Designing a minibinder against very short patch repair endonuclease

The target is very short patch repair endonuclease from Burkholderiaceae.

Target sequence: MTDKISQILRSKIMRSIKSSGTRPELLVRSLVFSLGYRYRLTRPKLPGRPDLIFPGRKKVIFVHGCFWHGHFWSVKECHLAREPAGEYWKTKLVRNVTRDLSVVEELHAIGWDVLIIWECQLANLSTVRENIVAFLGPSRTR

Starting binder sequence: QEPEITEEELEQALMDYLEYILDLFEVLLENGFLSEEEFEDILESDPYEIQERLDDLVDEYEDDEEFEEIVEEFDEEAWEDDEQ

Here is the predicted structure of the unmutated complex.
């Protein structure tokens, strides 16, 4: 029973990887977990509702979709998203970026460190892994 | 520079994480926070939907002291062997 469920789950995971359809949040959560970092499964009330919360370390990680969070304004070129030409989307994205900056300021003001992992960065999981370890510090599991 | 993460390493990381989440869902089922039908639906779900269902459940029971205690006890048991 349990072994059959595990085989079904593994098959679903293999299909997800091959289709390049695994969602950024799931990838980051899985990677952080495999590195041996415990993060809160319930969600303490913090500005911006961070994707991963490490209360003992006073650290949070956000996983940002590149278009919706305007990554193209933070870097010269993002391979997943470009600035839209029209004012409708430009106005919406400026609002999102402004809110994101305010959230980071609020978290810093209450003593939390913030890491943002962008969707396009997940094309290189080894670099993302290095950035996570540098941000969080030593883990307990190797 | 770290070696590139292999497909097998990624598969195992996803497997380990999702099994941990499914173990939590079993505990929540036993404590009345999921129906058996909901748990079976979760088992039939794609990997991302499993994560989304957890997020939805956490939002649904925000500020529920019993829910938060059960999740904390599960998490403490899951991590005790790794901390010692």

The structures and binding outcomes here are all computed predictions, with no affinity measurements behind them.

The first variant mutated the binder at P47→I + V58→F + D75→E. P47 had rested against the target's K12 and I13, V58 had touched T42, and D75 had formed a salt bridge with R38. The combination weakened predicted affinity and was dropped. I47 also reached target S16 and L26, F58 spread onto L41 and R43, and E75 switched its salt bridge to R40. Despite those additions, contacts with target S126 and R29 were lost elsewhere, and no single mutation could be blamed.

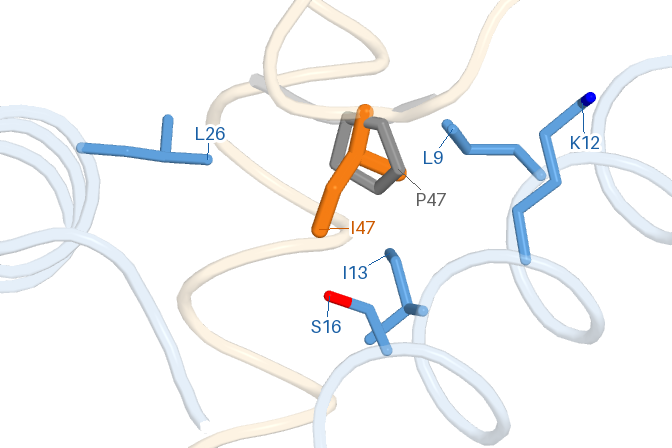
P47→I beside target K12, I13, S16 and L26, with the old side chain in gray, the new one in orange and target residues in blue. Only one of the repeated predictions is pictured each time, with dashes for its possible hydrogen bonds; the text counts only contacts that most of the models share.

P47→R was tried alone, replacing that same proline beside target K12 and I13. According to the model, it likely had no real effect on binding. The arginine lay along target S16 and I17 and hydrogen-bonded to the S16 backbone. The whole binder shifted, apparently trading one set of contacts for a comparable one, and the baseline kept its proline.

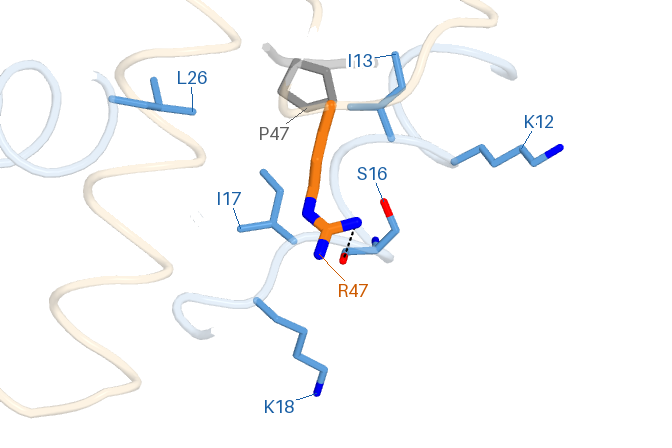
P47→R with target K12, I13, S16 and I17.

L14→W changed a residue in the binder's first helix that nestled among target I13, I17, T22, L26 and S30. With this mutation, the complex was predicted to form less readily. The tryptophan lost L26, and the binder's I5 came away from target S126. The indole ring was probably too bulky for this largely hydrophobic site, so leucine stayed.

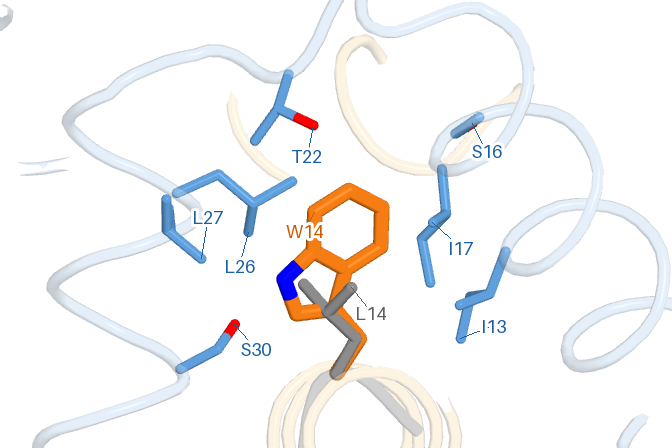
L14→W among target I13, I17, T22, L26 and S30.

Next came P3→L + Y17→H + F74→E. The P3 backbone had hydrogen-bonded to target S126 and R129, and F74 had leaned on L41. Y17 had lain across target L26, R29, S30 and F33, with a hydrogen bond to Y39. With these introduced, computed affinity held about steady, and the baseline stood. L3 kept the S126 bond, while E74 made no lasting contact. H17 gave up L26 but hydrogen-bonded to both S30 and Y39, suggesting that a polar ring could serve here.

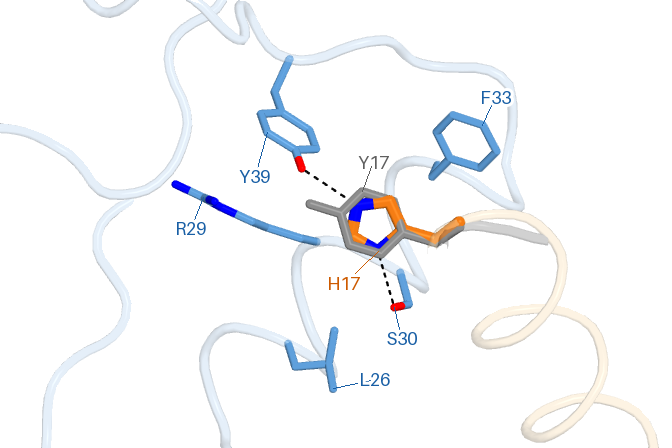
Y17→H with target L26, R29, S30, F33 and Y39.

In E4→L + I5→Y + W79→Q, the original E4 had only grazed target S126, I5 had sat against L125, S126 and R129, and W79 had covered F33, G36, Y37 and R38. The predicted outcome was no real change in binding, and none was kept. L4 found target R129 and Y5 reached L31, while Q79 left the tryptophan's patch. Either that patch mattered little or the new packing made up for it.

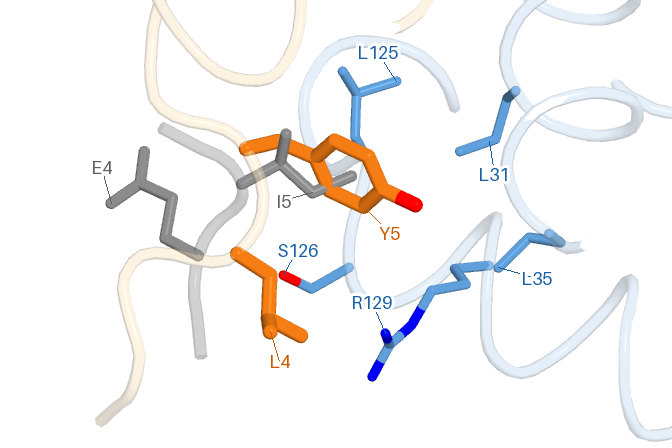
I5→Y and E4→L near target L31, L125, S126 and R129.

V58→H swapped the small side chain that met target T42 from the binder's third helix. The model marked it as a regression from the baseline, and it was discarded. Histidine touched both T42 and R43, but the binder's N-terminal loop lost hydrogen bonds to target S126 and R129. A larger residue here may have nudged the binder out of position, which would also fit the earlier phenylalanine variant.

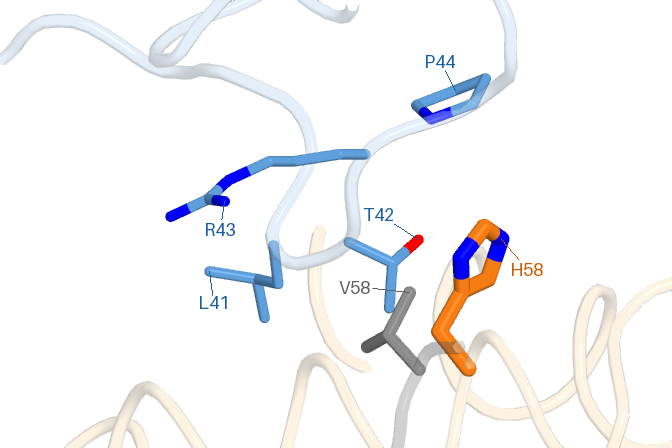
V58→H beside target L41, T42 and R43.

E11→I + E62→R + E76→D replaced a set of glutamates. E11 had lain against target I13, M14 and I17, E62 had touched K45, and E76 had brushed R38. The set left predicted affinity about where it was and was not adopted. I11 contacted target R10, I13 and M14, and D76 paired with R40. R62, however, brought positive charge close to target R49, so gains and costs may have cancelled.

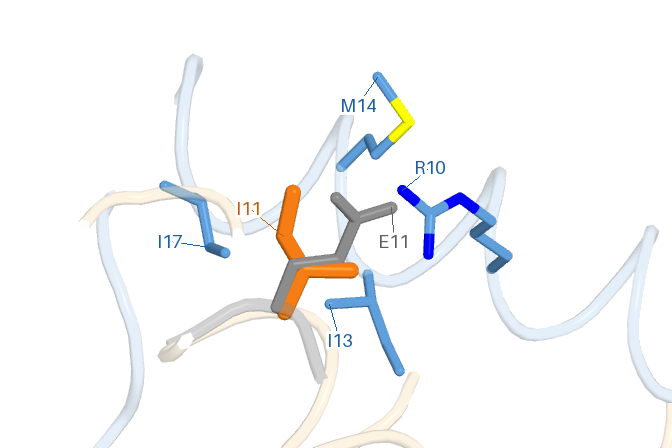
E11→I with target R10, I13, M14 and I17.

E2→L + D63→L + E72→Y removed acids that had formed salt bridges with target R129, K45 and R38, respectively. By the model's account, binding was likely unaffected, and the baseline stayed. L2 leaned on target R129 and made a backbone hydrogen bond with E130, Y72 settled on R40, and L63 had no stable partner. The lost bridges may have been worth little, as is common in water-exposed sites, or were offset by new contacts such as binder E52 pairing with target R23.

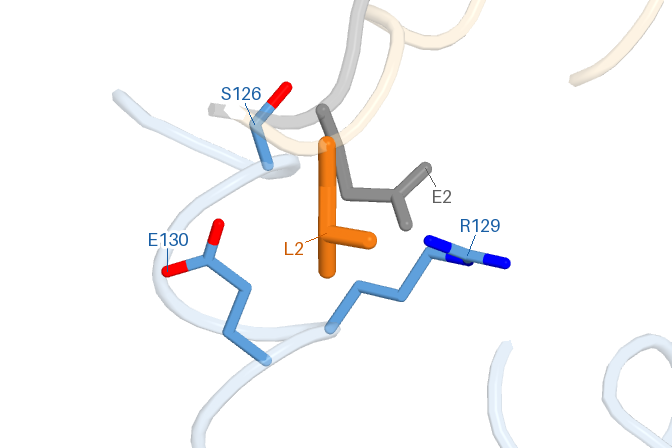
E2→L near target S126, R129 and E130.

Y48→I + V58→L + E62→L changed the residues facing target R23, T42 and K45, in that order. Upon these mutations, the modelled complex formed less readily, and they were set aside. I48 still touched R23, L58 added L41, and L62 left K45. The binder's fourth helix also lost contacts with target R38 and L41. Enlarging V58 had again accompanied a predicted loss, though the other mutations could have contributed.

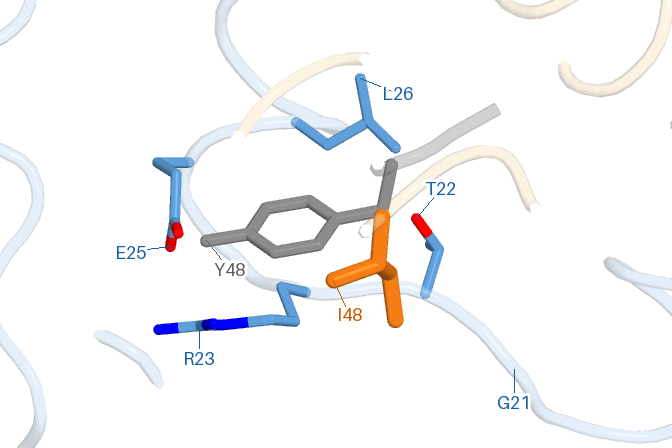
Y48→I beside target G21, T22 and R23.

Another variant combined L14→I + Y17→F + D75→Q. L14 had filled the site around target I13 and L26, Y17 had spanned L26 to F33 while hydrogen-bonding to Y39, and D75 had paired with R38. With these in place, predicted affinity rose, and this became the baseline. I14 held target I13, L26 and S30, and F17 kept the tyrosine's packing while resting on Y39 without a hydroxyl. Q75 hydrogen-bonded to the backbone of target Y39 and L41. An amide can both donate and accept hydrogen bonds, which plausibly suited that stretch, but the credit belonged to the group.

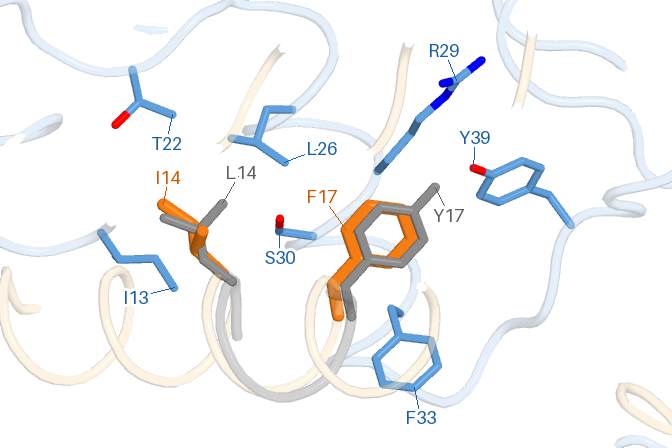
Y17→F and L14→I with target I13, L26, R29, S30, F33 and Y39.

On that baseline, E19→S + L24→F + F39→A altered residues with little direct contact. E19 had skimmed target S6 and L9, L24 had skimmed L41, and F39 had no consistent target partner. The computed result was a loss of binding, so they were left out. F24 now pressed on target L41, while binder Y20 lost it, and S19 and A39 did little at the interface. The contacts offered no clear explanation, though removing F39 may have loosened the binder's own core.

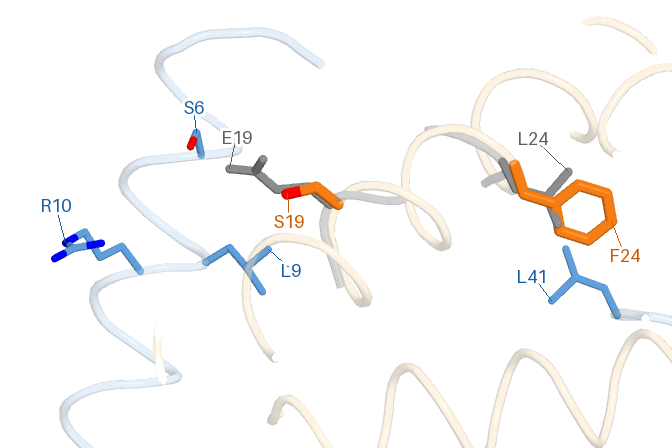
E19→S and L24→F with target S6, L9, R10 and L41.

F17→V replaced the ring lying across target L26, R29, S30, F33 and Y39. The prediction was a large step down from the baseline, and phenylalanine stayed. Valine reached only S30 and F33. Since tyrosine, histidine and phenylalanine had all appeared workable, the site probably needed a flat ring long enough to reach R29 and Y39.

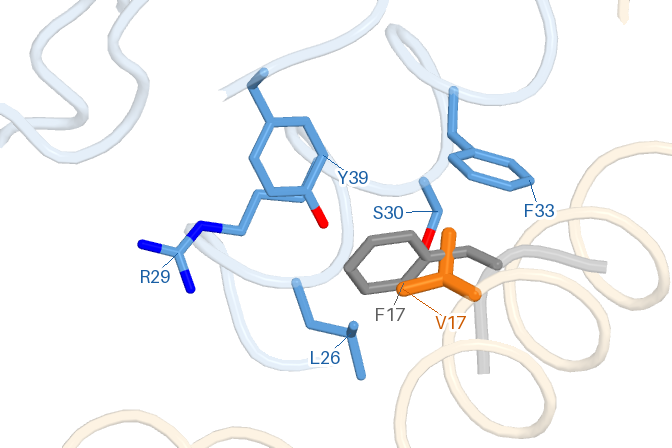
F17→V with target L26, R29, S30, F33 and Y39.

E68→Q neutralized a fourth-helix residue that had only just reached target T42. It left predicted affinity essentially as it was and was not retained. Glutamine sat more firmly against T42, but charge seemed to matter little next to this neutral threonine.

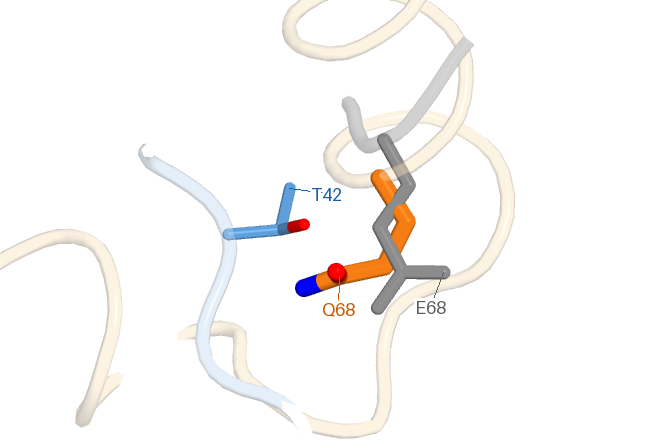
E68→Q beside target T42.

Y48→N changed the tyrosine that lay against target R23. The model indicated that it likely enhanced binding, and it joined the baseline. Asparagine touched both T22 and R23 and hydrogen-bonded to the backbone of G21 and R23. Elsewhere, binder E7 gained a salt bridge with target K18. The short amide apparently satisfied exposed backbone groups in this target loop, something the isoleucine side chain tried earlier could not do.

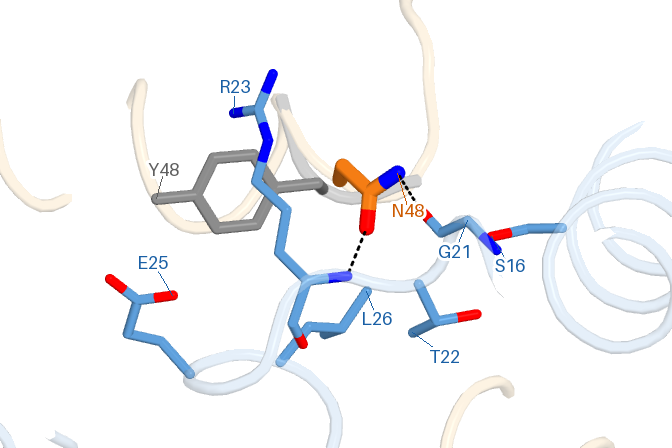
Y48→N with target G21, T22 and R23.

E83→D shortened an acid near the binder's C-terminus that had no regular contact with the target. After this mutation, the complex was predicted to form about as readily, and the baseline was unchanged. Aspartate touched target G56, a peripheral contact that evidently added little.

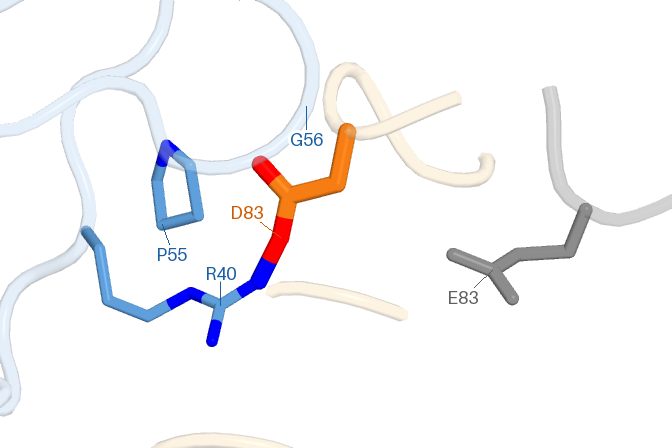
E83→D near target R40, P55 and G56, with the old binder laid onto the new pose.

E2→G removed a side chain that, in the current baseline, no longer held on to the target. Modelled affinity stayed level, and the mutation was not taken up. Glycine made a backbone hydrogen bond with target E130. As in the leucine variant, the side chain here seemed dispensable.

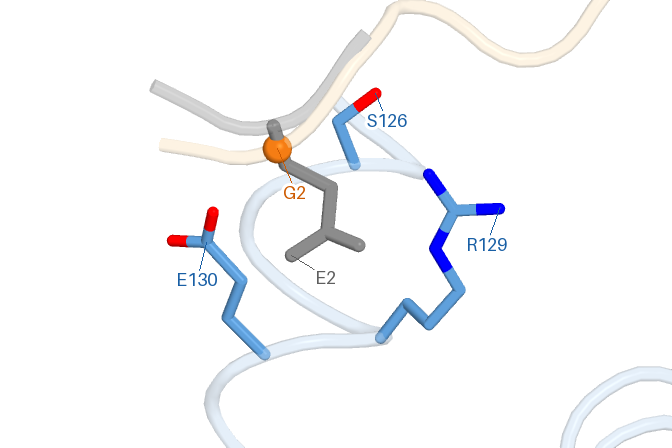
E2→G near target S126, R129 and E130.

The best design overall carried L14→I + Y17→F + D75→Q + Y48→N. Its predicted binding was far better than the starting binder's, and its interface was modelled with confidence.

Final binder sequence: QEPEITEEELEQAIMDFLEYILDLFEVLLENGFLSEEEFEDILESDPNEIQERLDDLVDEYEDDEEFEEIVEEFQEEAWEDDEQ

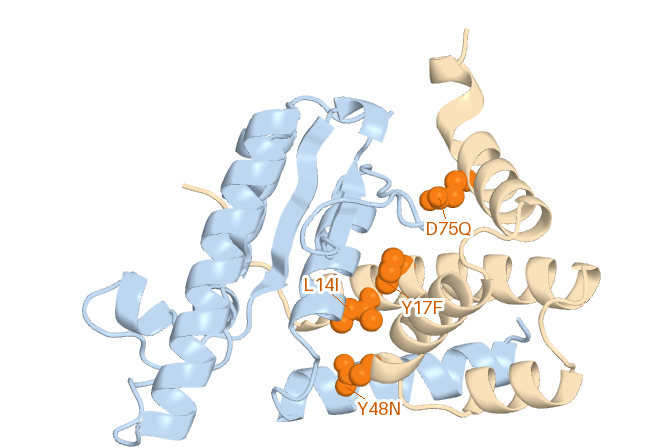
The final complex, with the target in pale blue, the binder in pale orange and side chains that differ from the start as orange spheres.

For this target, the predictions favor a hydrophobic first helix laid against target L9, I13, I17, L26 and F33. The clearest requirement is a ring at binder position 17, with phenylalanine in the best design and valine very costly. Position 14 suits a medium aliphatic side chain such as isoleucine or leucine. Binder L10, M15, L18 and Y20 complete that face, although they were never varied.

Around it, the predictions favor amides that bond to exposed target backbone: asparagine at binder position 48 for target G21 and R23 and, less certainly because it was never tested alone, glutamine at 75 for Y39 and L41. Binder acids such as E52, D55 and D59 complement target R23, R29, R43 and R49, while other acids at positions 2, 63, 68 and 72 appear replaceable. The changes to avoid, as far as the model can tell, are losing the ring at 17, crowding position 14 with tryptophan and enlarging the valine at 58.